Sequence changes in an 81-residue minibinder modelled against an archaeal PRC-barrel protein

The target was a PRC-barrel domain-containing protein from Archaea, and the sequence used may be one domain of a longer chain. PRC-barrels are small, widespread β-barrel domains.

Target sequence: MSAVNPTVFHMLERLVGKRVLAVINRDFGYEGLLAVVSHEPPGVWLTESEAVILRSTVVSPIPQIVNREPKGDIFLHLDAIQRLESVSEGKPSARR

The target surface considered here combines several elements. Its strand residues L34, A35, V36, V37 and S38 lead into a loop formed by H39, E40 and P41. Nearby are W45, T47 and F75, also in strands, the helix residues H10 and E13, and V16 and G17 just after them. Much of this surface is nonpolar, but E13, E40, E48 and D73 add negative charge around it.

The binder was a minibinder of 81 residues, with a loop near its start, a long first helix (helix 1) and strands that follow.

Starting binder sequence: SYFRMRLPIAFASLSPEARRRVLRILRRLYRALQALPSGPKELRVRFNDAGEMVVRLEVENPTPEILELARELERIERAAR

This is the structural model for those sequences.
């Protein structure tokens, strides 16, 4: 694995204050408020976070959240994150 | 003017409430720095070999908000000793 591209840190810092979905693998991720970007170790602190189970298929790649479990404050190493995206309308956690 | 701060915080020793406060303050610092015009500014967070959260802030012409947030971090660090 190469050193983390400085552009990645810049992009992450722009997301501070927003809720994000950090996808760990195709089935699992964390959704939470991005609070801090750590450069060493490279990673992010999420607050008000929830572990989420994701469902997607080859024919329907749009992930669906099927379970949420509150986790509070959590640190995720960048090496564990496959992708990270802002959550549209992702305000404070509310059950549907 | 130029402001520099290097603050090692015993983050693991903080109460859960104090840890949340530190994270909130850092989030606000990121946002406040992003609101500044172009120029020298950097906020870096790392964890040293002792497990402390080391916050480095360097900023030219800091706003009063940035200075107050930095002082709040210093107060949390001092109270944790």
């Amino acid at each position: 694995m190469s050193a983390v591209n400085p552009t990645v840190f810049h992009m992450l810092e722009r997301l501070v204050g927003k809720r994000v979905l950090a996808v760990i693998n195709r089935d699992f991720g964390y959704e939470g408020l991005l609070a801090v970007v750590s450069h060493e170790p490279p990673g992010v602190w999420l607050t008000e976070s929830e572990a989420v189970i994701l469902r997607s298929t080859v024919v329907s790649p749009i992930p669906q959240i099927v379970n949420r479990e509150p986790k509070g404050d959590i640190f995720l190493h960048l090496d564990a994150i496959q992708r990270l995206e802002s959550v549209s309308e992702g305000k404070p956690s509310a059950r549907r | 003017s130029y402001f520099r701060m290097r603050l090692p915080i015993a983050f693991a020793s903080l109460s859960p409430e104090a840890r949340r406060r530190v994270l909130r303050i850092l989030r606000r610092l990121y946002r406040a720095l992003q609101a500044l015009p172009s120029g020298p500014k950097e906020l870096r967070v790392r964890f040293n070999d002792a497990g402390e959260m080391v916050v480095r802030l360097e900023v030219e012409n800091p706003t009063p908000e940035i200075l107050e947030l930095a002082r709040e971090l210093e107060r949390i660090e001092r109270a944790a000793r």

All structures and outcomes described here were computed, not measured: the effect of each sequence change was inferred from how a structure prediction model rated the interface. The starting design had no reliable predicted placement on the target, so its contacts could not be assigned. Each mutant was compared with the best design so far, which at first was this starting design.

The first mutant combined three edits in the binder: F11→M in the loop, L23→F in helix 1 and R44→N in strand 2. Together they were computed to be neutral, and the best design so far was kept. The edits exchanged one nonpolar side chain for another at positions 11 and 23, and removed a positive charge at 44. Neither the old nor the new binder was placed reliably, so no contact explains the result.

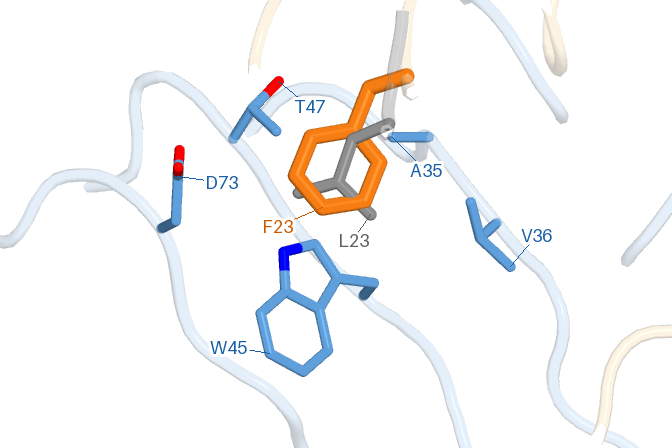
Close-up of the binder edit L23→F near target residues A35, V36, W45, T47 and D73, with the old side chain in gray, the new one in orange and the target's residues in blue. These views use one predicted model apiece and draw its polar contacts as dashes; a bond that most other predictions lack is treated as absent in the text.

The second mutant carried R27→F in helix 1 and R46→S in strand 2 of the binder. This pair was computed to be unfavorable and was not carried forward. Both edits removed a positive charge, one in favor of a large aromatic ring and the other in favor of a small polar group. With a target surface that carries several acidic residues, losing two positive charges may have hurt, but the uncertain placement left no contact to confirm this, and the two effects could not be separated.

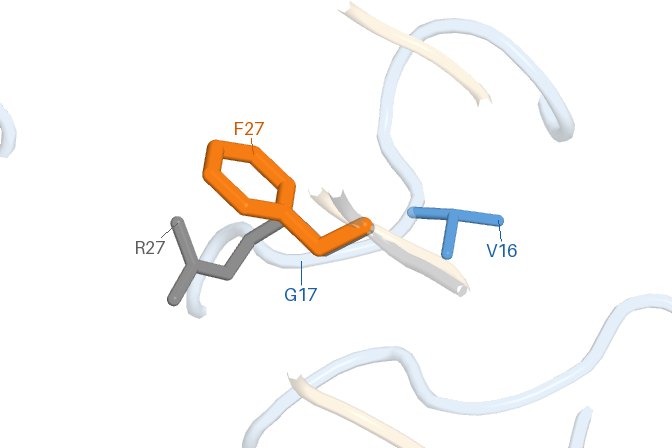
Close-up of the binder edit R27→F near target residues V16 and G17, with the old binder laid onto the new pose.

The third mutant tested L23→V alone, a modest shortening of a nonpolar side chain in the binder's helix 1. Predicted affinity was essentially unchanged, and the edit was set aside. The binder's position on the target remained unsettled before and after, so the model did not show what either side chain touched.

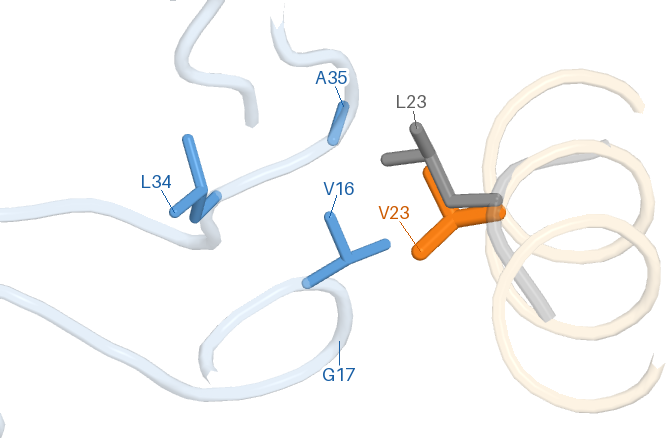
Close-up of the binder edit L23→V near target residues V16, G17, L34 and A35, with the old binder laid onto the new pose.

The fourth mutant was also a single edit, Q34→Y, toward the end of the binder's helix 1. The modelled interaction grew neither stronger nor weaker, and the best design so far stayed as it was. Tyrosine brought an aromatic ring while keeping a polar group, but without a dependable pose its partners on the target could not be named.

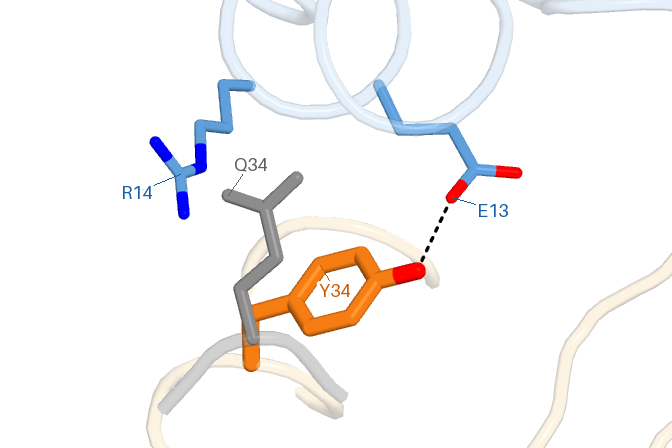
Close-up of the binder edit Q34→Y near target residues E13 and R14.

The fifth mutant returned to two binder positions already tested together, with R27→W and R46→Y. Predicted affinity was lower, and neither edit was kept. Again two positive charges were lost, this time to two aromatic side chains. The result is consistent with a benefit from positive charge at one or both positions, though no reliable contacts were available to show it and neither edit was tested alone.

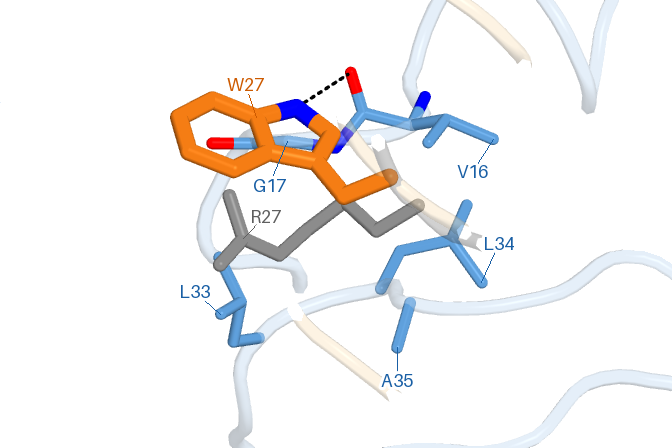
Close-up of the binder edit R27→W near target residues V16, G17, L33, L34 and A35.

The sixth mutant joined L26→F and Y30→K, both in the binder's helix 1. The modelled interaction became weaker, and the pair was dropped. The first edit enlarged a nonpolar side chain, while the second replaced an aromatic ring with a flexible, positively charged chain. Either could have been responsible, and the unresolved placement gave no way to choose between them.

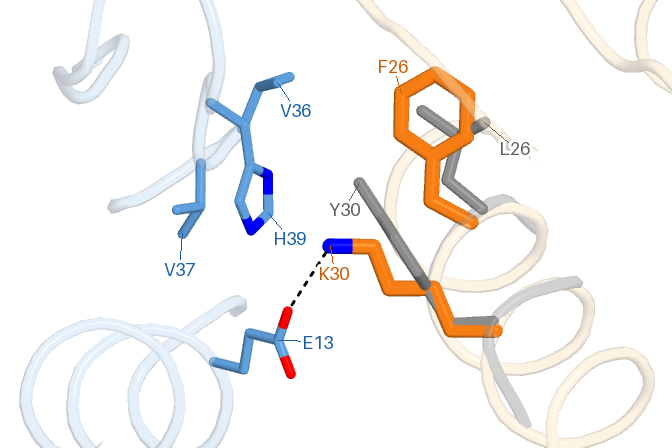
Close-up of the binder edits Y30→K and L26→F near target residues E13, V36, V37 and H39, with the old binder laid onto the new pose.

The seventh mutant paired Q34→F in helix 1 with V45→T in strand 2 of the binder. It was computed to be unfavorable, and the best design so far was still the starting one. Phenylalanine gave position 34 a ring with no polar group, and threonine made position 45 more polar at a similar size. No trusted contact existed on either side of the comparison, so the loss remained unexplained.

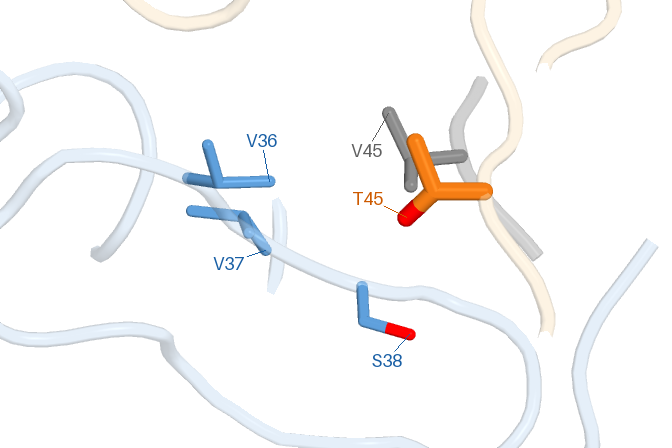
Close-up of the binder edit V45→T near target residues V36, V37 and S38.

The eighth mutant changed two positions in the binder's strand 2, R44→T and F47→R. Predicted affinity was higher, and both edits were carried forward into a new best design so far. The binder now had a placement that could be read. T44 lay against the target's H39, while R47 rested on the target's P41 and its backbone formed a hydrogen bond with the backbone of E40. The starting design offered no comparable contacts, so the gain could not be assigned to either edit.

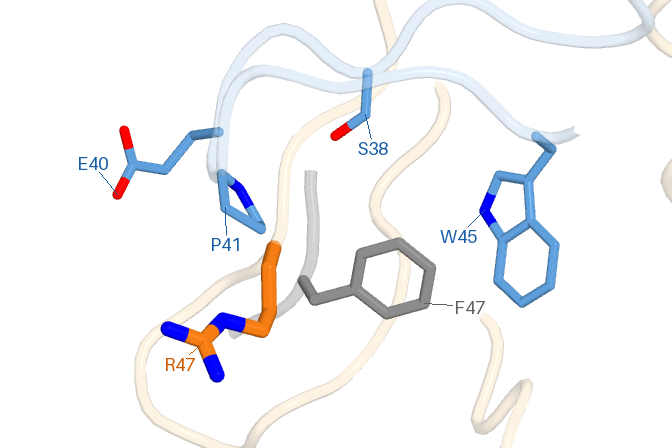
Close-up of the binder edit F47→R near target residues S38, E40, P41 and W45.

The ninth mutant, built on that design, combined L23→V, Q34→Y and R47→F, the last restoring the starting residue at position 47. The set was computed to be favorable, and all three edits were kept. The binder shifted on the target. L23 had touched V36, W45, T47 and D73, whereas V23 touched only A35. Q34 had made a side-chain hydrogen bond to the backbone of E13; Y34 hydrogen-bonded to E13 and also lay against H10. F47 kept the backbone hydrogen bond with E40 but exchanged P41 for V36, S38 and W45. Elsewhere in the binder, F11 gained contact with A35 and V36, and A12 with W45, while L26 lost V36 and R27 lost G17 and A35. One plausible reason for the gain is that more nonpolar binder surface met the target's nonpolar strands, but the three edits acted together.

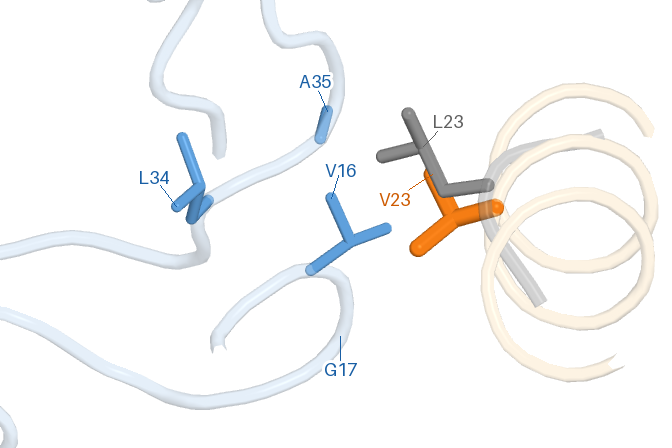
Close-up of the binder edit L23→V near target residues V16, G17, L34 and A35, with the old binder laid onto the new pose.

The tenth mutant made one edit, F11→L, in the binder's loop. Predicted affinity was far lower, and F11 was retained. In the best design so far, F11 lay against the target's A35, V36 and W45; with leucine there, the model no longer placed the binder reliably. Leucine is nonpolar too, so the likely loss was the larger aromatic surface that phenylalanine offered to this group of residues.

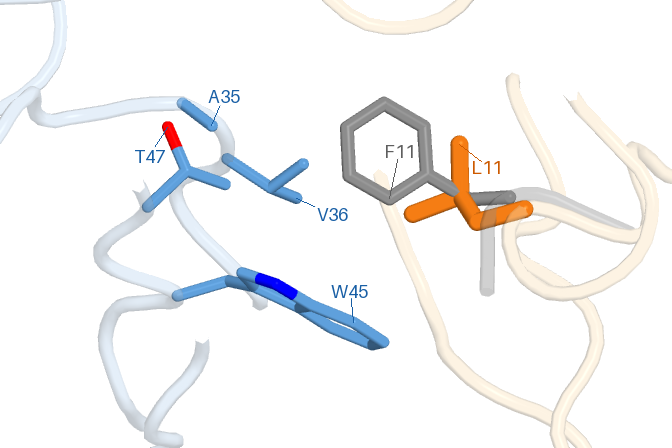
Close-up of the binder edit F11→L near target residues A35, V36, W45 and T47, with the mutant laid onto the earlier design's pose.

The eleventh mutant was R19→K, a single edit in the binder's helix 1 that preserved the positive charge. The modelled interaction became much stronger, and K19 entered the best design so far. Both R19 and K19 formed a salt bridge with the target's D73. The pairing of opposite charges was therefore the same before and after, and the listed contacts do not explain why lysine should be so strongly preferred.

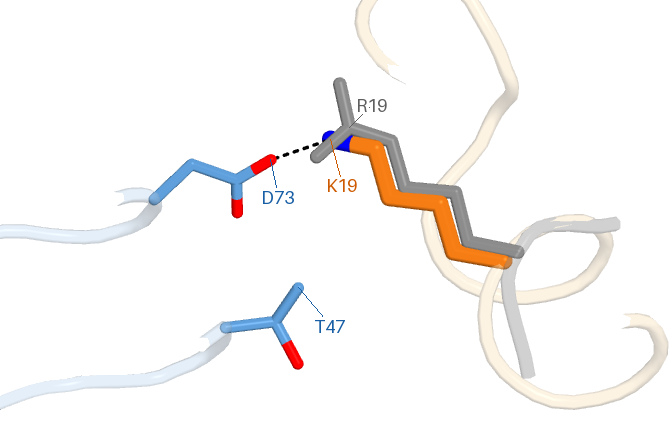
Close-up of the binder edit R19→K near target residues T47 and D73.

The twelfth mutant moved a hydroxyl group off one binder ring and onto another, through Y34→F in helix 1 and F47→Y in strand 2. The pair was computed to be highly unfavorable and was rejected. Before the edits, Y34 touched H10 and hydrogen-bonded to E13, while F47 lay against V36, S38, W45 and F75 and its backbone bonded to that of E40. Afterward there was no reliable placement. Phenylalanine cannot supply the side-chain hydrogen bond that Y34 made, which may account for part of the loss, but the share due to F47→Y is unknown.

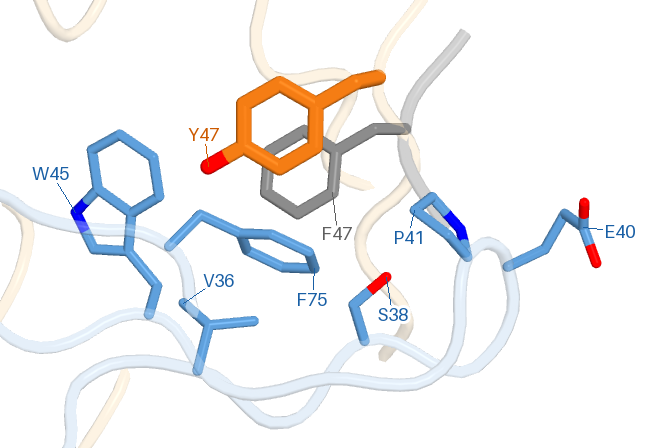
Close-up of the binder edit F47→Y near target residues V36, S38, E40, P41, W45 and F75.

The thirteenth mutant combined V23→L in helix 1 with V45→G in strand 2 of the binder. Predicted affinity fell sharply, and both valines stayed. V23 had touched the target's A35. V45 had touched V36 and shared a backbone hydrogen bond with H39. Glycine has no side chain with which to cover V36, a probable contributor, yet the leucine at 23 was changed at the same time and the mutant had no dependable pose.

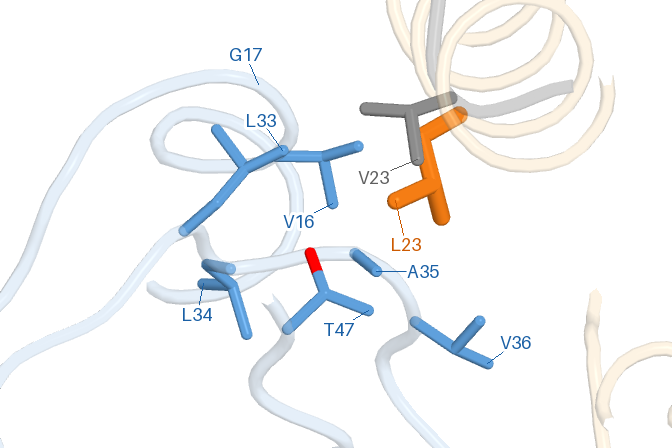
Close-up of the binder edit V23→L near target residues V16, G17, L33, L34, A35, V36 and T47, with the mutant laid onto the earlier design's pose.

The fourteenth mutant carried L26→E in helix 1 and T44→R in strand 2 of the binder. It was computed to be about equal to the best design so far, which was left unchanged. L26 had only a slight contact with the target's V16 and A35, and E26 was similarly marginal, grazing V16, A35 and V36. At position 44, threonine and arginine both lay against H39. The close match in contacts fits the neutral result, although opposing effects could have canceled.

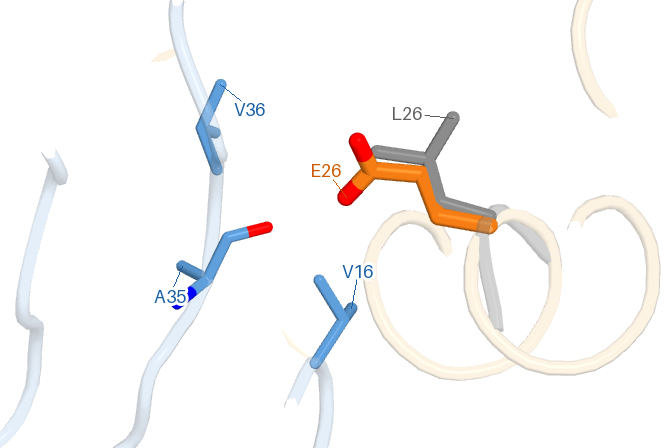
Close-up of the binder edit L26→E near target residues V16, A35 and V36.

The fifteenth mutant introduced two polar residues into the binder's strands, L43→Q in strand 2 and M53→S in strand 3. The modelled interaction was much weaker, and neither edit was adopted. L43 had made only a marginal contact with the target's E13, whereas M53 had lain against V36. Serine is shorter and more polar than methionine and probably covers V36 less well, but the reliable placement was lost and the edits were not separated.

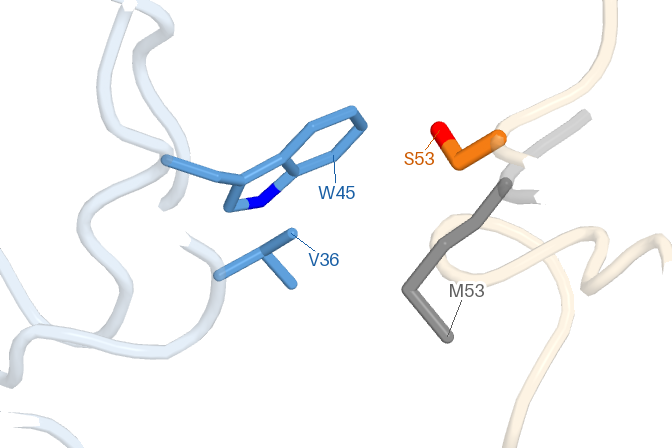
Close-up of the binder edit M53→S near target residues V36 and W45, with the mutant laid onto the earlier design's pose.

The sixteenth mutant tested V23→F alone, in the binder's helix 1. It was computed to be strongly unfavorable, so V23 was kept. The new side chain actually touched more of the target: V23 had met only A35, while F23 met A35, V36, W45 and T47. The binder shifted, however. F11 lost A35 and V36, A12 lost W45, and R27 gained G17. The larger ring probably took over surface that F11 and A12 had occupied, so its added contacts did not make up for theirs.

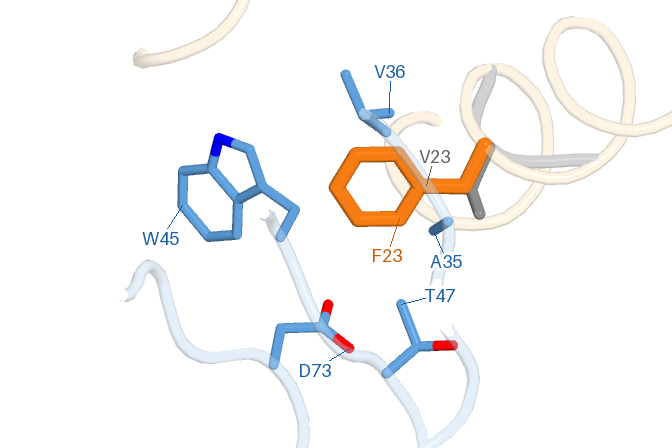
Close-up of the binder edit V23→F near target residues A35, V36, W45, T47 and D73, with the old binder laid onto the new pose.

The overall best was the design reached with R19→K. It differed from the starting binder at four positions, carrying K19, V23, Y34 and T44, and its predicted affinity was far higher than that of the start.

Final binder sequence: SYFRMRLPIAFASLSPEAKRRVVRILRRLYRALYALPSGPKELTVRFNDAGEMVVRLEVENPTPEILELARELERIERAAR

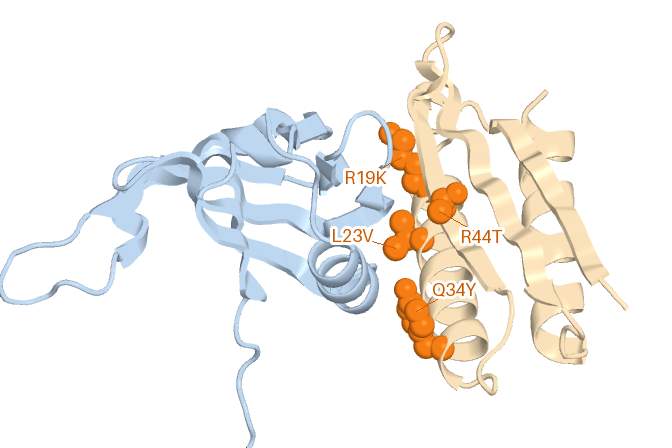
The whole final complex, with the target in pale blue, the binder in pale orange and the side chains that differ from the start shown as orange spheres.

For this target, the predictions favored a binder that covers the nonpolar strand surface around A35, V36 and W45 and makes polar or charged contacts at its edges. In the final model, the binder's F11, F47, V45 and M53 all touched V36. The clearest requirement was a phenylalanine at position 11, since leucine alone was strongly unfavorable there. A compact valine suited position 23, where phenylalanine alone displaced better-placed neighbors; leucine was less clearly excluded, because its sharp loss came together with V45→G. Phenylalanine at 47 and nonpolar side chains at 45 and 53 also appear worth keeping, although their replacements were tested only in combination, and arginine at 47 had been part of an earlier improvement.

At the edges, the predictions favored a positive charge at position 19 facing D73, with lysine well ahead of arginine for reasons the contacts do not show. R20 formed a salt bridge with E48 but was never varied. Tyrosine looked suitable at 34, where it met H10 and E13; phenylalanine there appeared only in losing pairs. Y30, against E13 and V16, and R46, against E40, are reasonable to retain, though the evidence is shared with other edits. Position 44 seemed tolerant, as both threonine and arginine met H39. The main things to avoid are shrinking the aromatic side chain at 11, crowding it from position 23, and placing polar or very small residues where the binder covers V36, the last of these with the doubt that comes from paired edits.